Q: The target is PraB, the protein activator of alkane oxidation, from Legionella. The sequence used here may be one domain of it.
Target sequence: MLKKMIMATLCMINLSAYANEDLSCTVEVAVATPPVQFNQNVAFNVTNEFGLSKSLTMFGGKTPQFIDRLPCSPAPLTISATVYSIPTLFQGPAIGQCVLKAGPVILNGSGNSVSVVFPYDFNCPF
Starting binder, a 63-residue minibinder: PSEEDIRAFARTVLRSFQRTGGKNADEALKYYTKEMLAALLAGDEDAFYRLLLADRDYYFPPQ

Predicted complex (target, then binder):
């Protein structure tokens, strides 16, 4: 006797695991003085191909800071630094942008972190 | 900066240096002594920190 069982089309709840967004990855940034001058601003930026953009601006001489709440994924992170002119101007124009010497960074394990030091780890065309 | 700030900086530089396998040595040698480089190559945070602290006015000029 085959009845409602004919509708044995299993409605599988394909809760493909909701992508657990693991935001525990970080980039630790520091500014070295020398050569960066006191009160010279450096703006670090972290981006990926999916529209992530997070930034942190530091003066020379600050304790290392974290760009936090970054997604842990195989998507490469581009890390750049924009250097600003000082000390005599209000937030003077950018002198230029530098890119990480090693190229993009992948942080795909939970709680993964990378430490970068400006300018030691960066290529600056200027 | 405090001594704790200087140690945090030393730790960050050491982490970066070890990640790159010392590829940044040429840039760092412009500002660091050979003893500092040896500490970084050895992974010796305490030694590197003490070397920074010993010349803190150069590495962390007053602001």
């Amino acid at each position: 006797m085959l009845k409602k069982m004919i509708m044995a089309t299993l409605c599988m709840i394909n809760l493909s695991a909701y992508a657990n967004e693991d935001l525990s990855c970080t980039v630790e940034v520091a500014v070295a003085t020398p050569p960066v001058q006191f009160n010279q601003n450096v703006a670090f930026n972290v981006t990926n191909e999916f529209g992530l953009s997070k930034s942190l601006t530091m003066f020379g001489g600050k304790t290392p800071q974290f760009i936090d709440r970054l997604p842990c994924s195989p998507a490469p992170l581009t890390i750049s630094a924009t250097v600003y002119s000082i000390p005599t101007l209000f937030q003077g124009p950018a002198i230029g942008q530098c890119v990480l010497k090693a190229g993009p960074v992948i942080l795909n394990g939970s709680g993964n972190s990378v430490s970068v030091v400006f300018p030691y780890d960066f290529n600056c065309p200027f | 900066p405090s001594e704790e700030d200087i140690r945090a900086f030393a730790r960050t530089v050491l982490r970066s240096f070890q990640r790159t396998g010392g590829k940044n040595a040429d840039e760092a040698l412009k500002y660091y002594t050979k003893e500092m480089l040896a500490a970084l190559l050895a992974g010796d945070e305490d030694a590197f920190y003490r070397l920074l602290l010993a010349d803190r006015d150069y590495y962390f000029p007053p602001q």
Every structure and every binding outcome discussed here is computed; none has been measured in a laboratory. The first variant replaces arginine 19 to histidine and arginine 56 to lysine. Arg19, in the binder's helix 1, packs on the target's Val114, and its side chain hydrogen-bonds to the backbone of Ser115 and forms a salt bridge with Asp121. Arg56, in a loop, has no steady target contact. Stronger binder, weaker binder, or no change?

A: Stronger binder, by prediction, so this variant becomes the best design so far. His19 keeps only the packing on Val114, and Lys56 still touches nothing steadily. The binder's Asn24 also stops packing on Asp121. The contacts don't explain the gain, and the two replacements can't be separated.

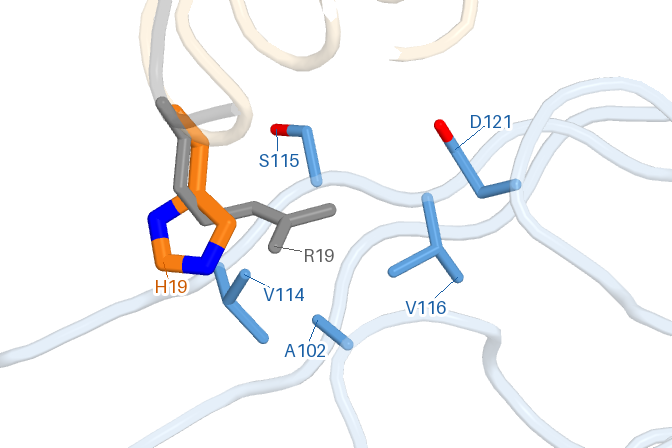
Arginine 19 to histidine, with the old side chain in gray, the new one in orange and target residues, including Val114, Ser115 and Asp121, in blue. In every panel, a dashed line is a polar contact in that particular model; the text counts only contacts that most of the models share.

Q: Next, tyrosine 31 to leucine. Tyr31 sits in helix 2 and packs on the target's Pro34, Pro35 and Tyr120. Good idea or bad idea for binding?

A: Bad idea; predicted binding drops a long way, and the best design so far stays as it was. The model finds no reliable placement for this variant on the target, so its new contacts can't be read. A likely reason is the loss of the aromatic ring: leucine is nonpolar too, but it has no flat face to lay against prolines and a tyrosine.

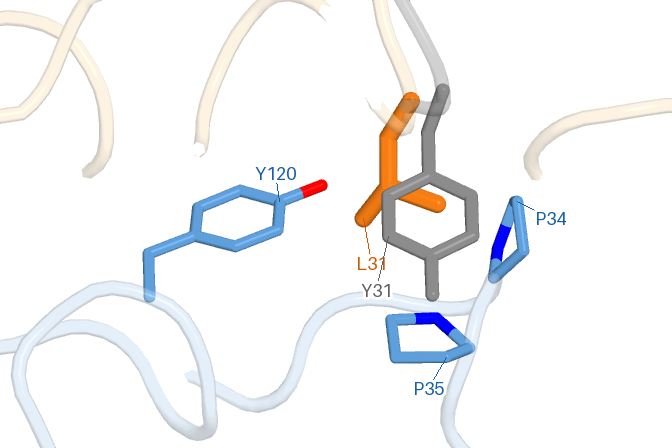
Tyrosine 31 to leucine, laid onto the earlier design's pose, with the target's Pro34, Pro35 and Tyr120.

Q: This variant has two replacements: phenylalanine 9 to tryptophan and tyrosine 59 to glutamine. Phe9, in helix 1, packs on the target's Ala30, Ala32 and Pro64. Tyr59, in a loop near the end of the chain, packs on Pro34, and its backbone hydrogen-bonds to Thr33. Does it bind better or worse than the best design so far?

A: Much worse, according to the prediction, and it is not carried forward. Again the binding arrangement is too uncertain to say what Trp9 or Gln59 touches. Tryptophan is larger than phenylalanine and may not fit against the small alanines, but with both positions changed the blame can't be assigned.

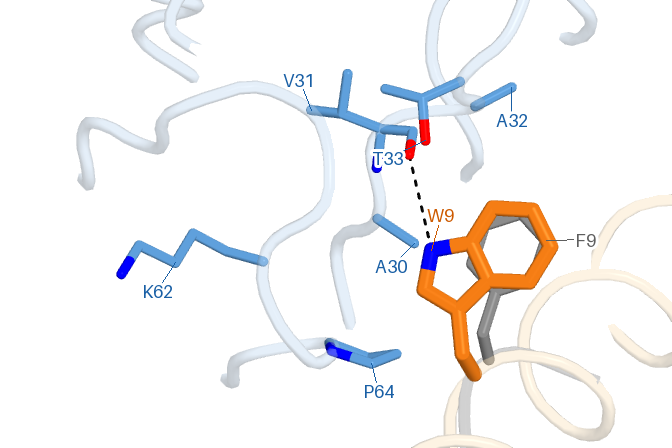
Phenylalanine 9 to tryptophan, near the target's Ala30, Ala32 and Pro64.

Q: Now arginine 15 to valine. Arg15, in helix 1, forms a salt bridge with the target's Glu28 and packs on Ser115. Would the complex be more or less stable?

A: Far less stable, as modelled; the best design so far is unchanged. No dependable pose emerges, so Val15's contacts are unknown. The probable cause is charge: valine can't pair with the negative Glu28.

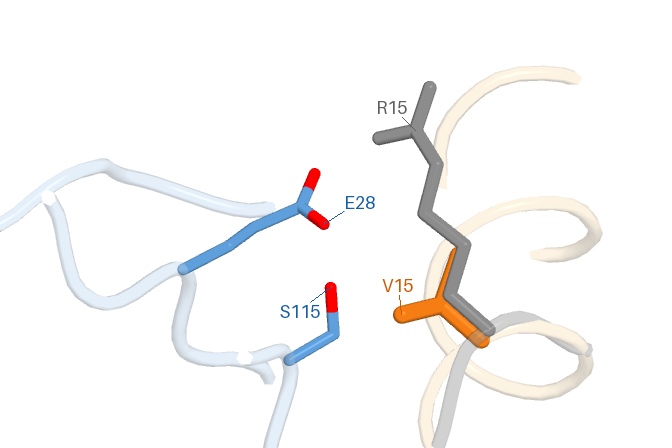
Arginine 15 to valine, laid onto the earlier design's pose, with the target's Glu28 and Ser115.

Q: Alanine 28 to leucine. Ala28, in helix 2, only grazes the target's Tyr120. Affinity-enhancing, affinity-reducing, or affinity-neutral?

A: Affinity-enhancing, the prediction says, and the variant with Leu28 becomes the best design so far. Leu28 now packs properly on Tyr120. Elsewhere, the binder's Ser16 gains packing on Ser115, and Pro61 on Thr33. The likely reason is size: leucine offers the tyrosine ring more nonpolar surface than alanine does.

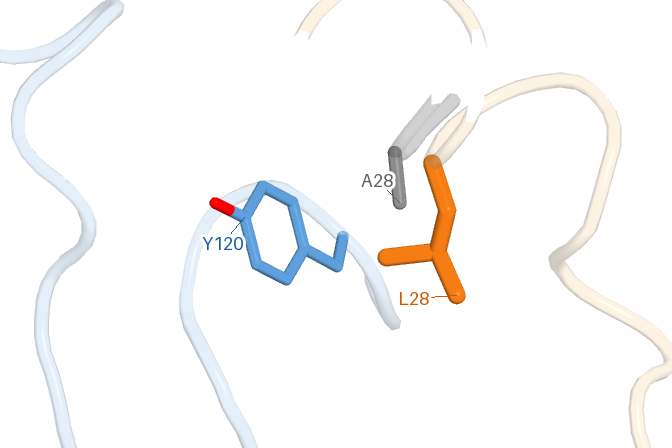
Alanine 28 to leucine, beside the target's Tyr120.

Q: With Leu28 in place, take arginine 15 to valine again. Here Arg15 holds its salt bridge with the target's Glu28. How well does this binder bind?

A: Probably far less well than before, so Arg15 stays in the best design so far. This time the pose can be read. Val15 packs on Ser115, but the salt bridge is gone, and the binder's His19 loses both its packing on Ser115 and its hydrogen bond to that residue's backbone. The result fits the same inference: a nonpolar side chain leaves Glu28's charge unanswered.

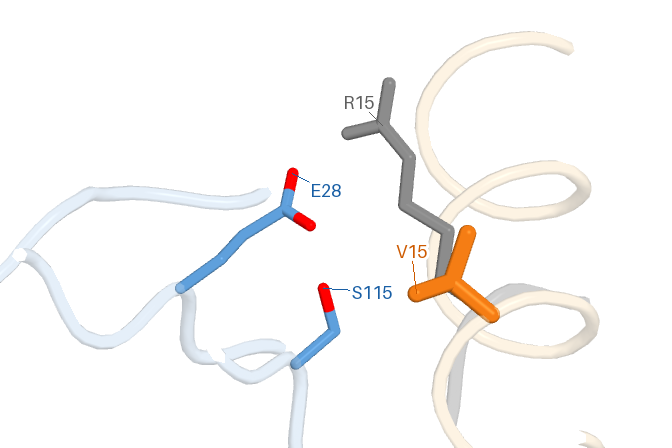
Arginine 15 to valine in the design carrying Leu28, with the target's Glu28 and Ser115.

Q: Phenylalanine 9 to tyrosine. In the current best design, Phe9 packs on the target's Ala30 and Ala32. Sort it: stronger, weaker, or no change?

A: Weaker binder, and by a large predicted margin; the replacement is dropped. Tyr9 still packs on Ala30 but not on Ala32. Other contacts go as well: the binder's Ala8 comes off Pro64, His19 stops packing on Ser115, and Tyr32 loses its hydrogen bond to Tyr120. Tyrosine is phenylalanine plus a hydroxyl, and that polar group is probably unwelcome against the alanines.

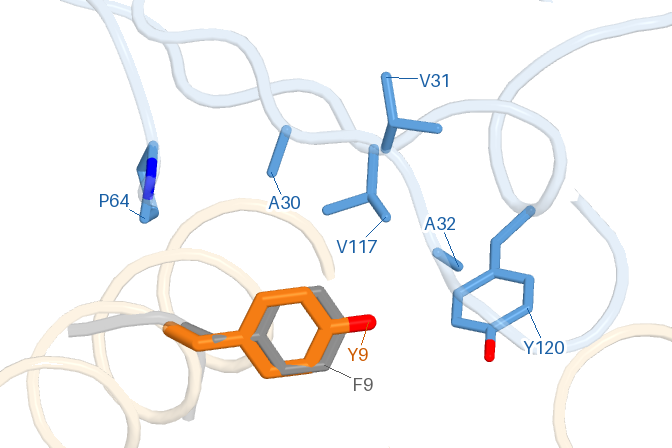
Phenylalanine 9 to tyrosine, with nearby target residues including Ala30, Ala32 and Pro64.

Q: Alanine 8 to glycine, one position earlier in helix 1. Ala8 packs on the target's Pro64. Good idea or bad idea?

A: Bad idea; binding is predicted to drop, though not as severely as with the changes at Phe9. The best design so far keeps Ala8. Gly8 hardly reaches Pro64, and His19 loses its packing on Ser115 and its hydrogen bond to the backbone there. Glycine has no side chain beyond a hydrogen, so the lost methyl group is a plausible cause.

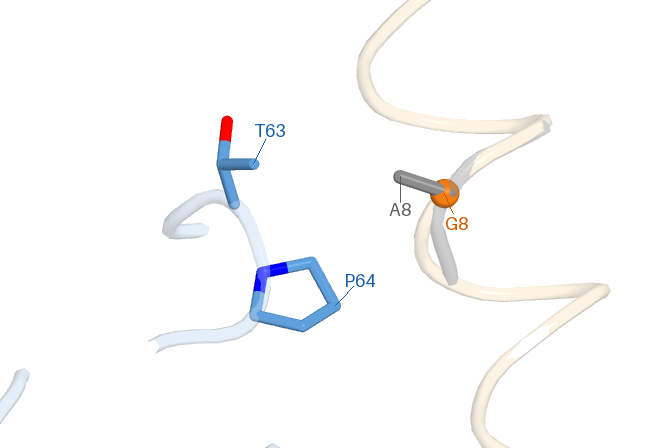
Alanine 8 to glycine, near the target's Thr63 and Pro64.

Q: Two replacements in helix 1: phenylalanine 9 to methionine and threonine 12 to asparagine. Phe9 packs on the target's Ala30 and Ala32. Thr12 hydrogen-bonds to Glu28 and packs on Glu28, Ala30 and Pro64. Does this variant bind better or worse than the best design so far?

A: Much worse, in the model's estimate, and neither replacement is kept. The pose is too unsure to give contacts for Met9 or Asn12. Methionine is nonpolar but lacks a ring, which may matter at position 9. How much Asn12 contributes can't be told from this pair.

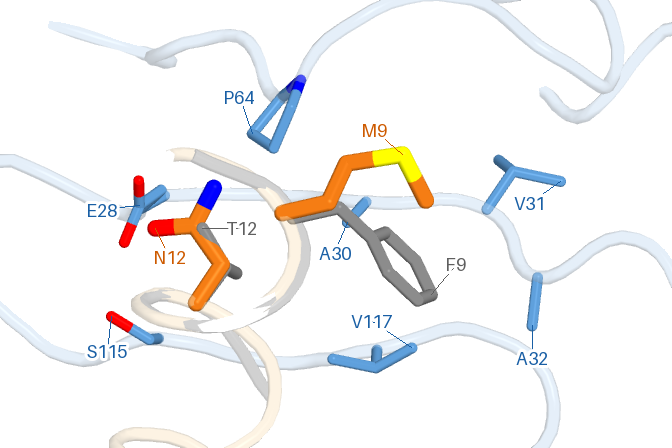
Phenylalanine 9 to methionine and threonine 12 to asparagine, laid onto the earlier design's pose, with target residues including Glu28, Ala30, Ala32 and Pro64.

Q: Arginine 15 to valine once more, now joined by phenylalanine 60 to tyrosine. Arg15 forms the salt bridge with the target's Glu28; Phe60, in a loop, makes only slight contact with Thr33. Would the complex be more or less stable?

A: Far less stable, by prediction, and the best design so far stands. Tyr60 packs on Phe38 and the binder's Tyr59 gains packing on Pro34, but Val15 has only Ser115. His19 loses its contacts with Ser115, and Pro61 its packing on Thr33. Arginine 15 to valine gives a similarly large loss alone, so the missing charge is probably a major part of this one. Tyr60 doesn't rescue it, and its own effect stays unknown.

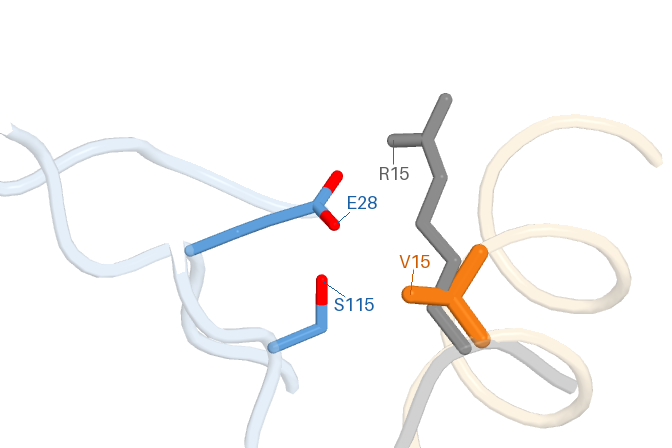
Arginine 15 to valine in the variant that also carries Tyr60, with the target's Glu28 and Ser115.

Q: Serine 16 to alanine together with tyrosine 31 to serine. Ser16, in helix 1, packs on the target's Ser115 and hydrogen-bonds to Asp121. Tyr31 packs on Pro34, Pro35 and Tyr120. Affinity-enhancing, affinity-reducing, or affinity-neutral?

A: Strongly affinity-reducing, as predicted, so both original residues remain. Ala16 keeps the packing on Ser115 without the hydrogen bond. Ser31 still packs on Tyr120 but loses both prolines. Serine is small and has no ring to cover them, a likely factor, though this variant alone can't divide the loss between the two positions.

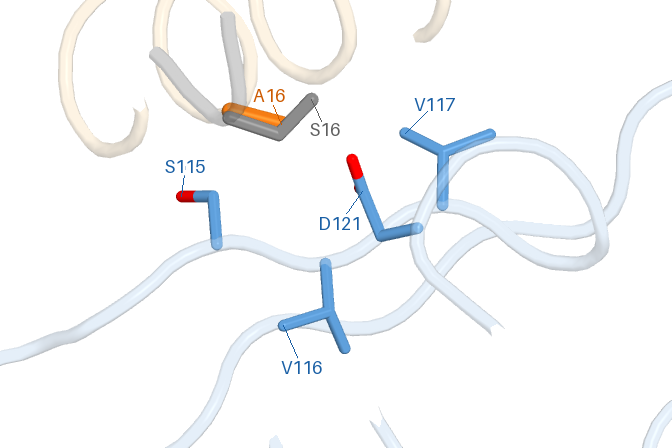
Serine 16 to alanine in the variant that also carries Ser31, with target residues including Ser115 and Asp121.

Q: Then serine 16 to alanine by itself, losing the side chain that packs on the target's Ser115 and hydrogen-bonds to Asp121. How well does this binder bind?

A: Probably about as well as before. The best design so far keeps Ser16. Ala16 still packs on Ser115, and the hydrogen bond to Asp121 disappears at little predicted cost, so that bond seems to add little here. By comparison, most of the damage in the paired variant probably comes from Ser31.

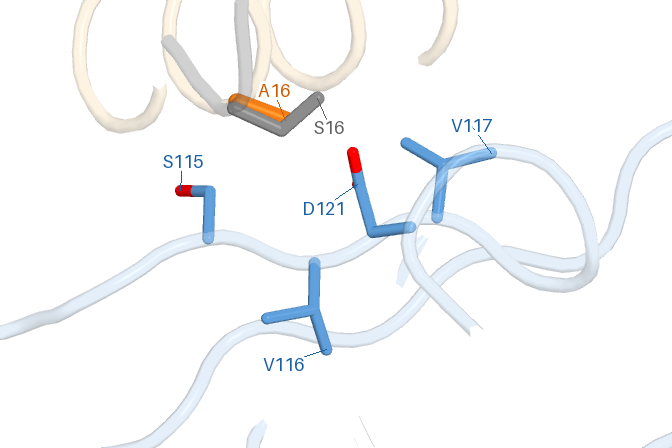
Serine 16 to alanine alone, with target residues including Ser115 and Asp121.

Q: Serine 16 to tyrosine, with tyrosine 58 to leucine. Ser16 has the same contacts with the target's Ser115 and Asp121; Tyr58, in a loop, packs on Pro34. Stronger, weaker, or no change?

A: Weaker binder, with a large predicted loss, and the variant is set aside. No trustworthy pose comes out, so neither new side chain can be placed. Tyrosine is far bulkier than serine and may not fit at position 16, but the change at Tyr58 could be responsible too.

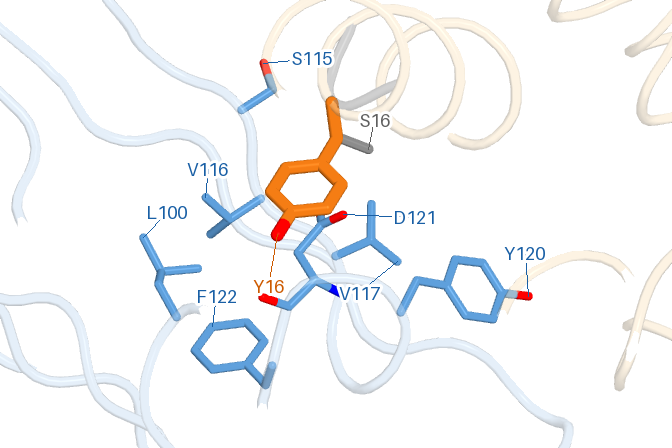
Serine 16 to tyrosine, laid onto the earlier design's pose, with target residues including Ser115, Val117 and Asp121.

Q: Two replacements in helix 2: glutamate 27 to valine and tyrosine 31 to glycine. Glu27 packs on the target's Tyr120, and Tyr31 on Pro34, Pro35 and Tyr120. Good idea or bad idea?

A: Bad idea; predicted binding falls sharply, and the best design so far doesn't change. The contacts of Val27 and Gly31 can't be read with any confidence. Glycine removes the whole aromatic side chain at position 31, which probably hurts, while the share due to Val27 is unknown.

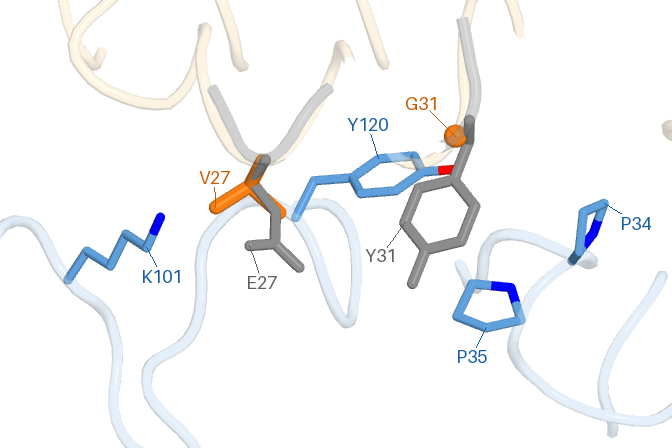
Glutamate 27 to valine and tyrosine 31 to glycine, with the target's Pro34, Pro35, Lys101 and Tyr120.

Q: Tyrosine 49 to phenylalanine. Tyr49 lies in helix 4 and has no steady contact with the target. Is this variant better or worse than the best design so far?

A: Neither; it is predicted to bind about the same, and Tyr49 stays. Phe49 doesn't touch the target either. Removing a hydroxyl away from the interface would be expected to matter little.

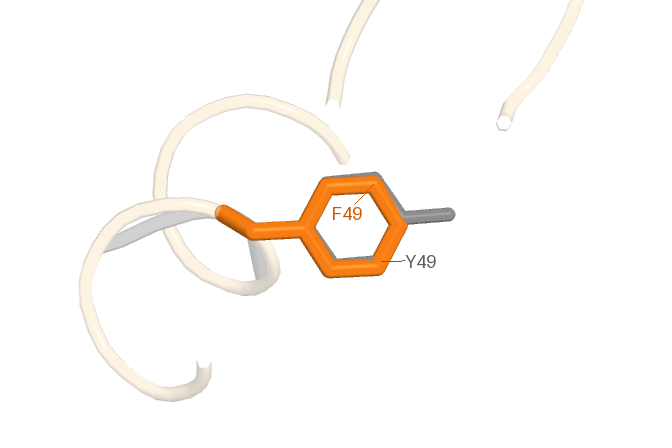
Tyrosine 49 to phenylalanine, with no target residue close enough to be drawn.

Q: Valine 13 to methionine and histidine 19 to phenylalanine, both in helix 1. Val13 barely meets the target's Val117 and Tyr120. His19 packs on Val114 and Ser115, and its side chain hydrogen-bonds to the backbone of Ser115. Would the complex be more or less stable?

A: More stable, by prediction, and this variant becomes the best design so far. Met13 packs on Val117 and Tyr120. Phe19 packs on Leu100, Ala102, Val105, Val114 and Val116, giving up the hydrogen bond, and the binder's Ser16 stops packing on Ser115. Larger nonpolar side chains against a mostly nonpolar patch are the likely reason, but the two replacements can't be credited separately.

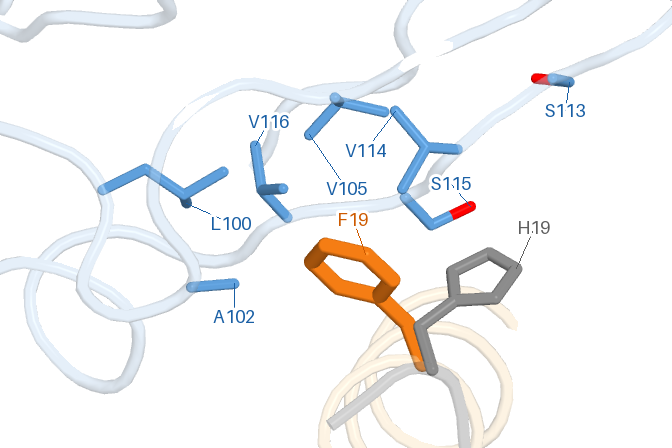
Histidine 19 to phenylalanine, with target residues including Leu100, Ala102, Val105, Val114 and Val116.

Q: Arginine 15 to isoleucine and asparagine 24 to leucine. Arg15 forms a salt bridge with the target's Glu28 and packs on Ser115. Asn24, in helix 2, hydrogen-bonds to Asp121. Affinity-enhancing, affinity-reducing, or affinity-neutral?

A: Affinity-reducing, and heavily so in the prediction; Arg15 and Asn24 remain. Ile15 packs on Ser115 without the salt bridge, and Leu24 packs on Tyr120 without the hydrogen bond. The binder's Asp5 gains packing on Thr63, but Phe19 loses Leu100, Ala102 and Val105. Isoleucine, like valine, can't answer Glu28's charge, which probably contributes; Leu24's share is unresolved.

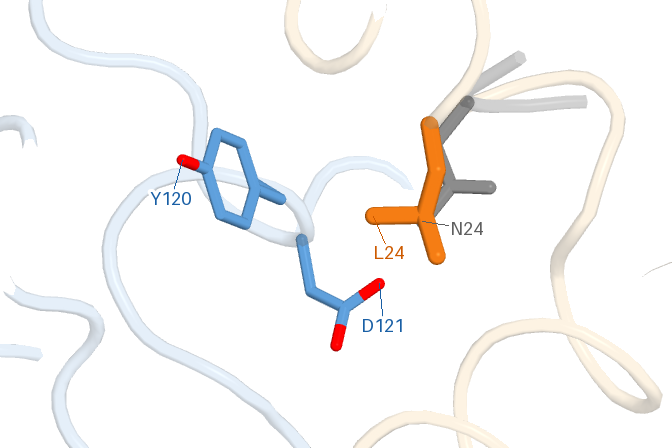
Asparagine 24 to leucine, with the target's Tyr120 and Asp121.

Q: Leucine 28 to valine, at the helix 2 position where leucine packs on the target's Tyr120. How well does this binder bind?

A: Probably less well than before, so Leu28 stays in the best design so far. Val28 has no steady contact with the target, although the binder's Asp5 gains packing on Thr63. Valine is shorter than leucine and probably can't cover Tyr120 as well.

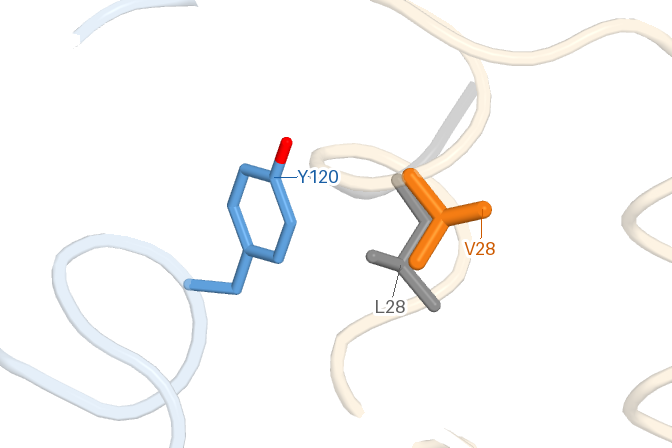
Leucine 28 to valine, beside the target's Tyr120.

Q: Glutamine 63 to alanine, at the last residue of the chain. Gln63 packs on the target's Phe38. Stronger, weaker, or no change?

A: Weaker binder, by prediction, and Gln63 is retained. Ala63 still packs on Phe38, while the binder's Glu27 loses its packing on Tyr120. Alanine's smaller surface may play a part, but the contacts give only a thin explanation.

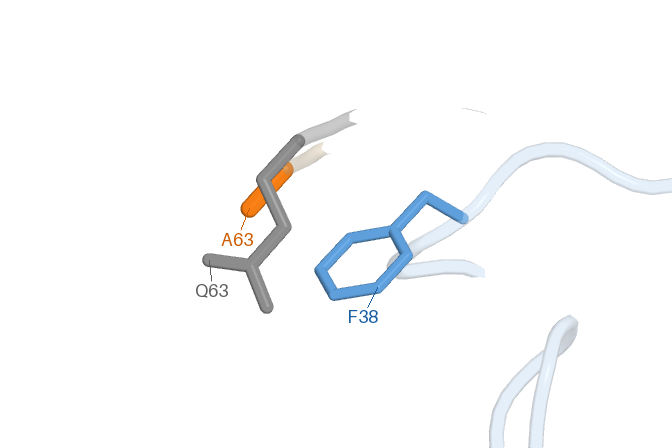
Glutamine 63 to alanine, near the target's Phe38.

Q: That is the last variant. Which design is the overall best?

A: The one carrying Met13, Phe19, Leu28 and Lys56. It is predicted to bind far better than the starting design.
Final binder sequence: PSEEDIRAFARTMLRSFQFTGGKNADELLKYYTKEMLAALLAGDEDAFYRLLLADKDYYFPPQ

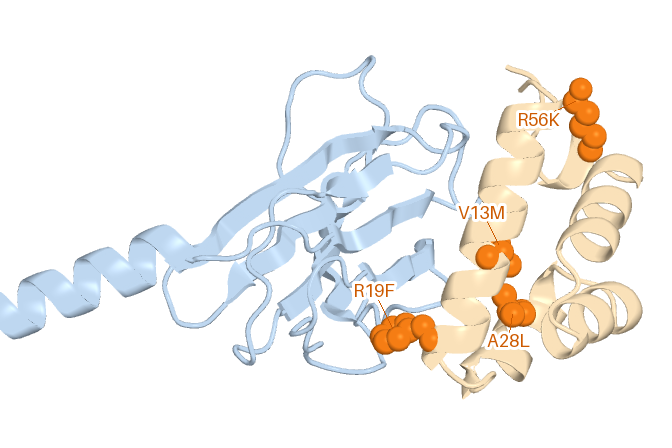
The whole final complex, with the target in pale blue, the binder in pale orange and the side chains that differ from the start as orange spheres.

Q: What does this target want from a binder?

A: The predictions favor an interface carried by helices 1 and 2, mostly nonpolar, with one well-placed positive charge.

In helix 1, keep phenylalanine at position 9 against the target's Ala30 and Ala32: tyrosine alone costs a lot, and the variants with tryptophan or methionine also do badly, though each has a second change. Keep arginine at 15 to pair with Glu28; valine fails there repeatedly, and isoleucine fails alongside another change. Alanine at 8 is better than glycine beside Pro64. Large nonpolar side chains at 13 and 19, methionine and phenylalanine, are favored as a pair against the target's valines and their neighbors. Position 16 accepts serine or alanine; tyrosine there is doubtful, having been tried only with another replacement.

In helix 2, position 31 calls for tyrosine, whose ring covers Pro34, Pro35 and Tyr120. Leucine alone is much worse, and serine and glycine fail in combinations. Position 28 wants leucine on Tyr120, rather than the smaller alanine or valine.

At the chain's end, glutamine 63 is favored over alanine, for reasons that remain unclear. Position 49, away from the target, tolerates phenylalanine. The shares of Thr12, Asn24, Glu27, Tyr58 and Tyr59 are open, since each was changed only alongside another residue.

The main things to avoid are removing the charge facing Glu28, adding a polar group beside the alanines, and shrinking the side chains that cover the prolines and Tyr120. A new contact doesn't guarantee a gain: valine 15 packs on Ser115 and the predicted binding still falls.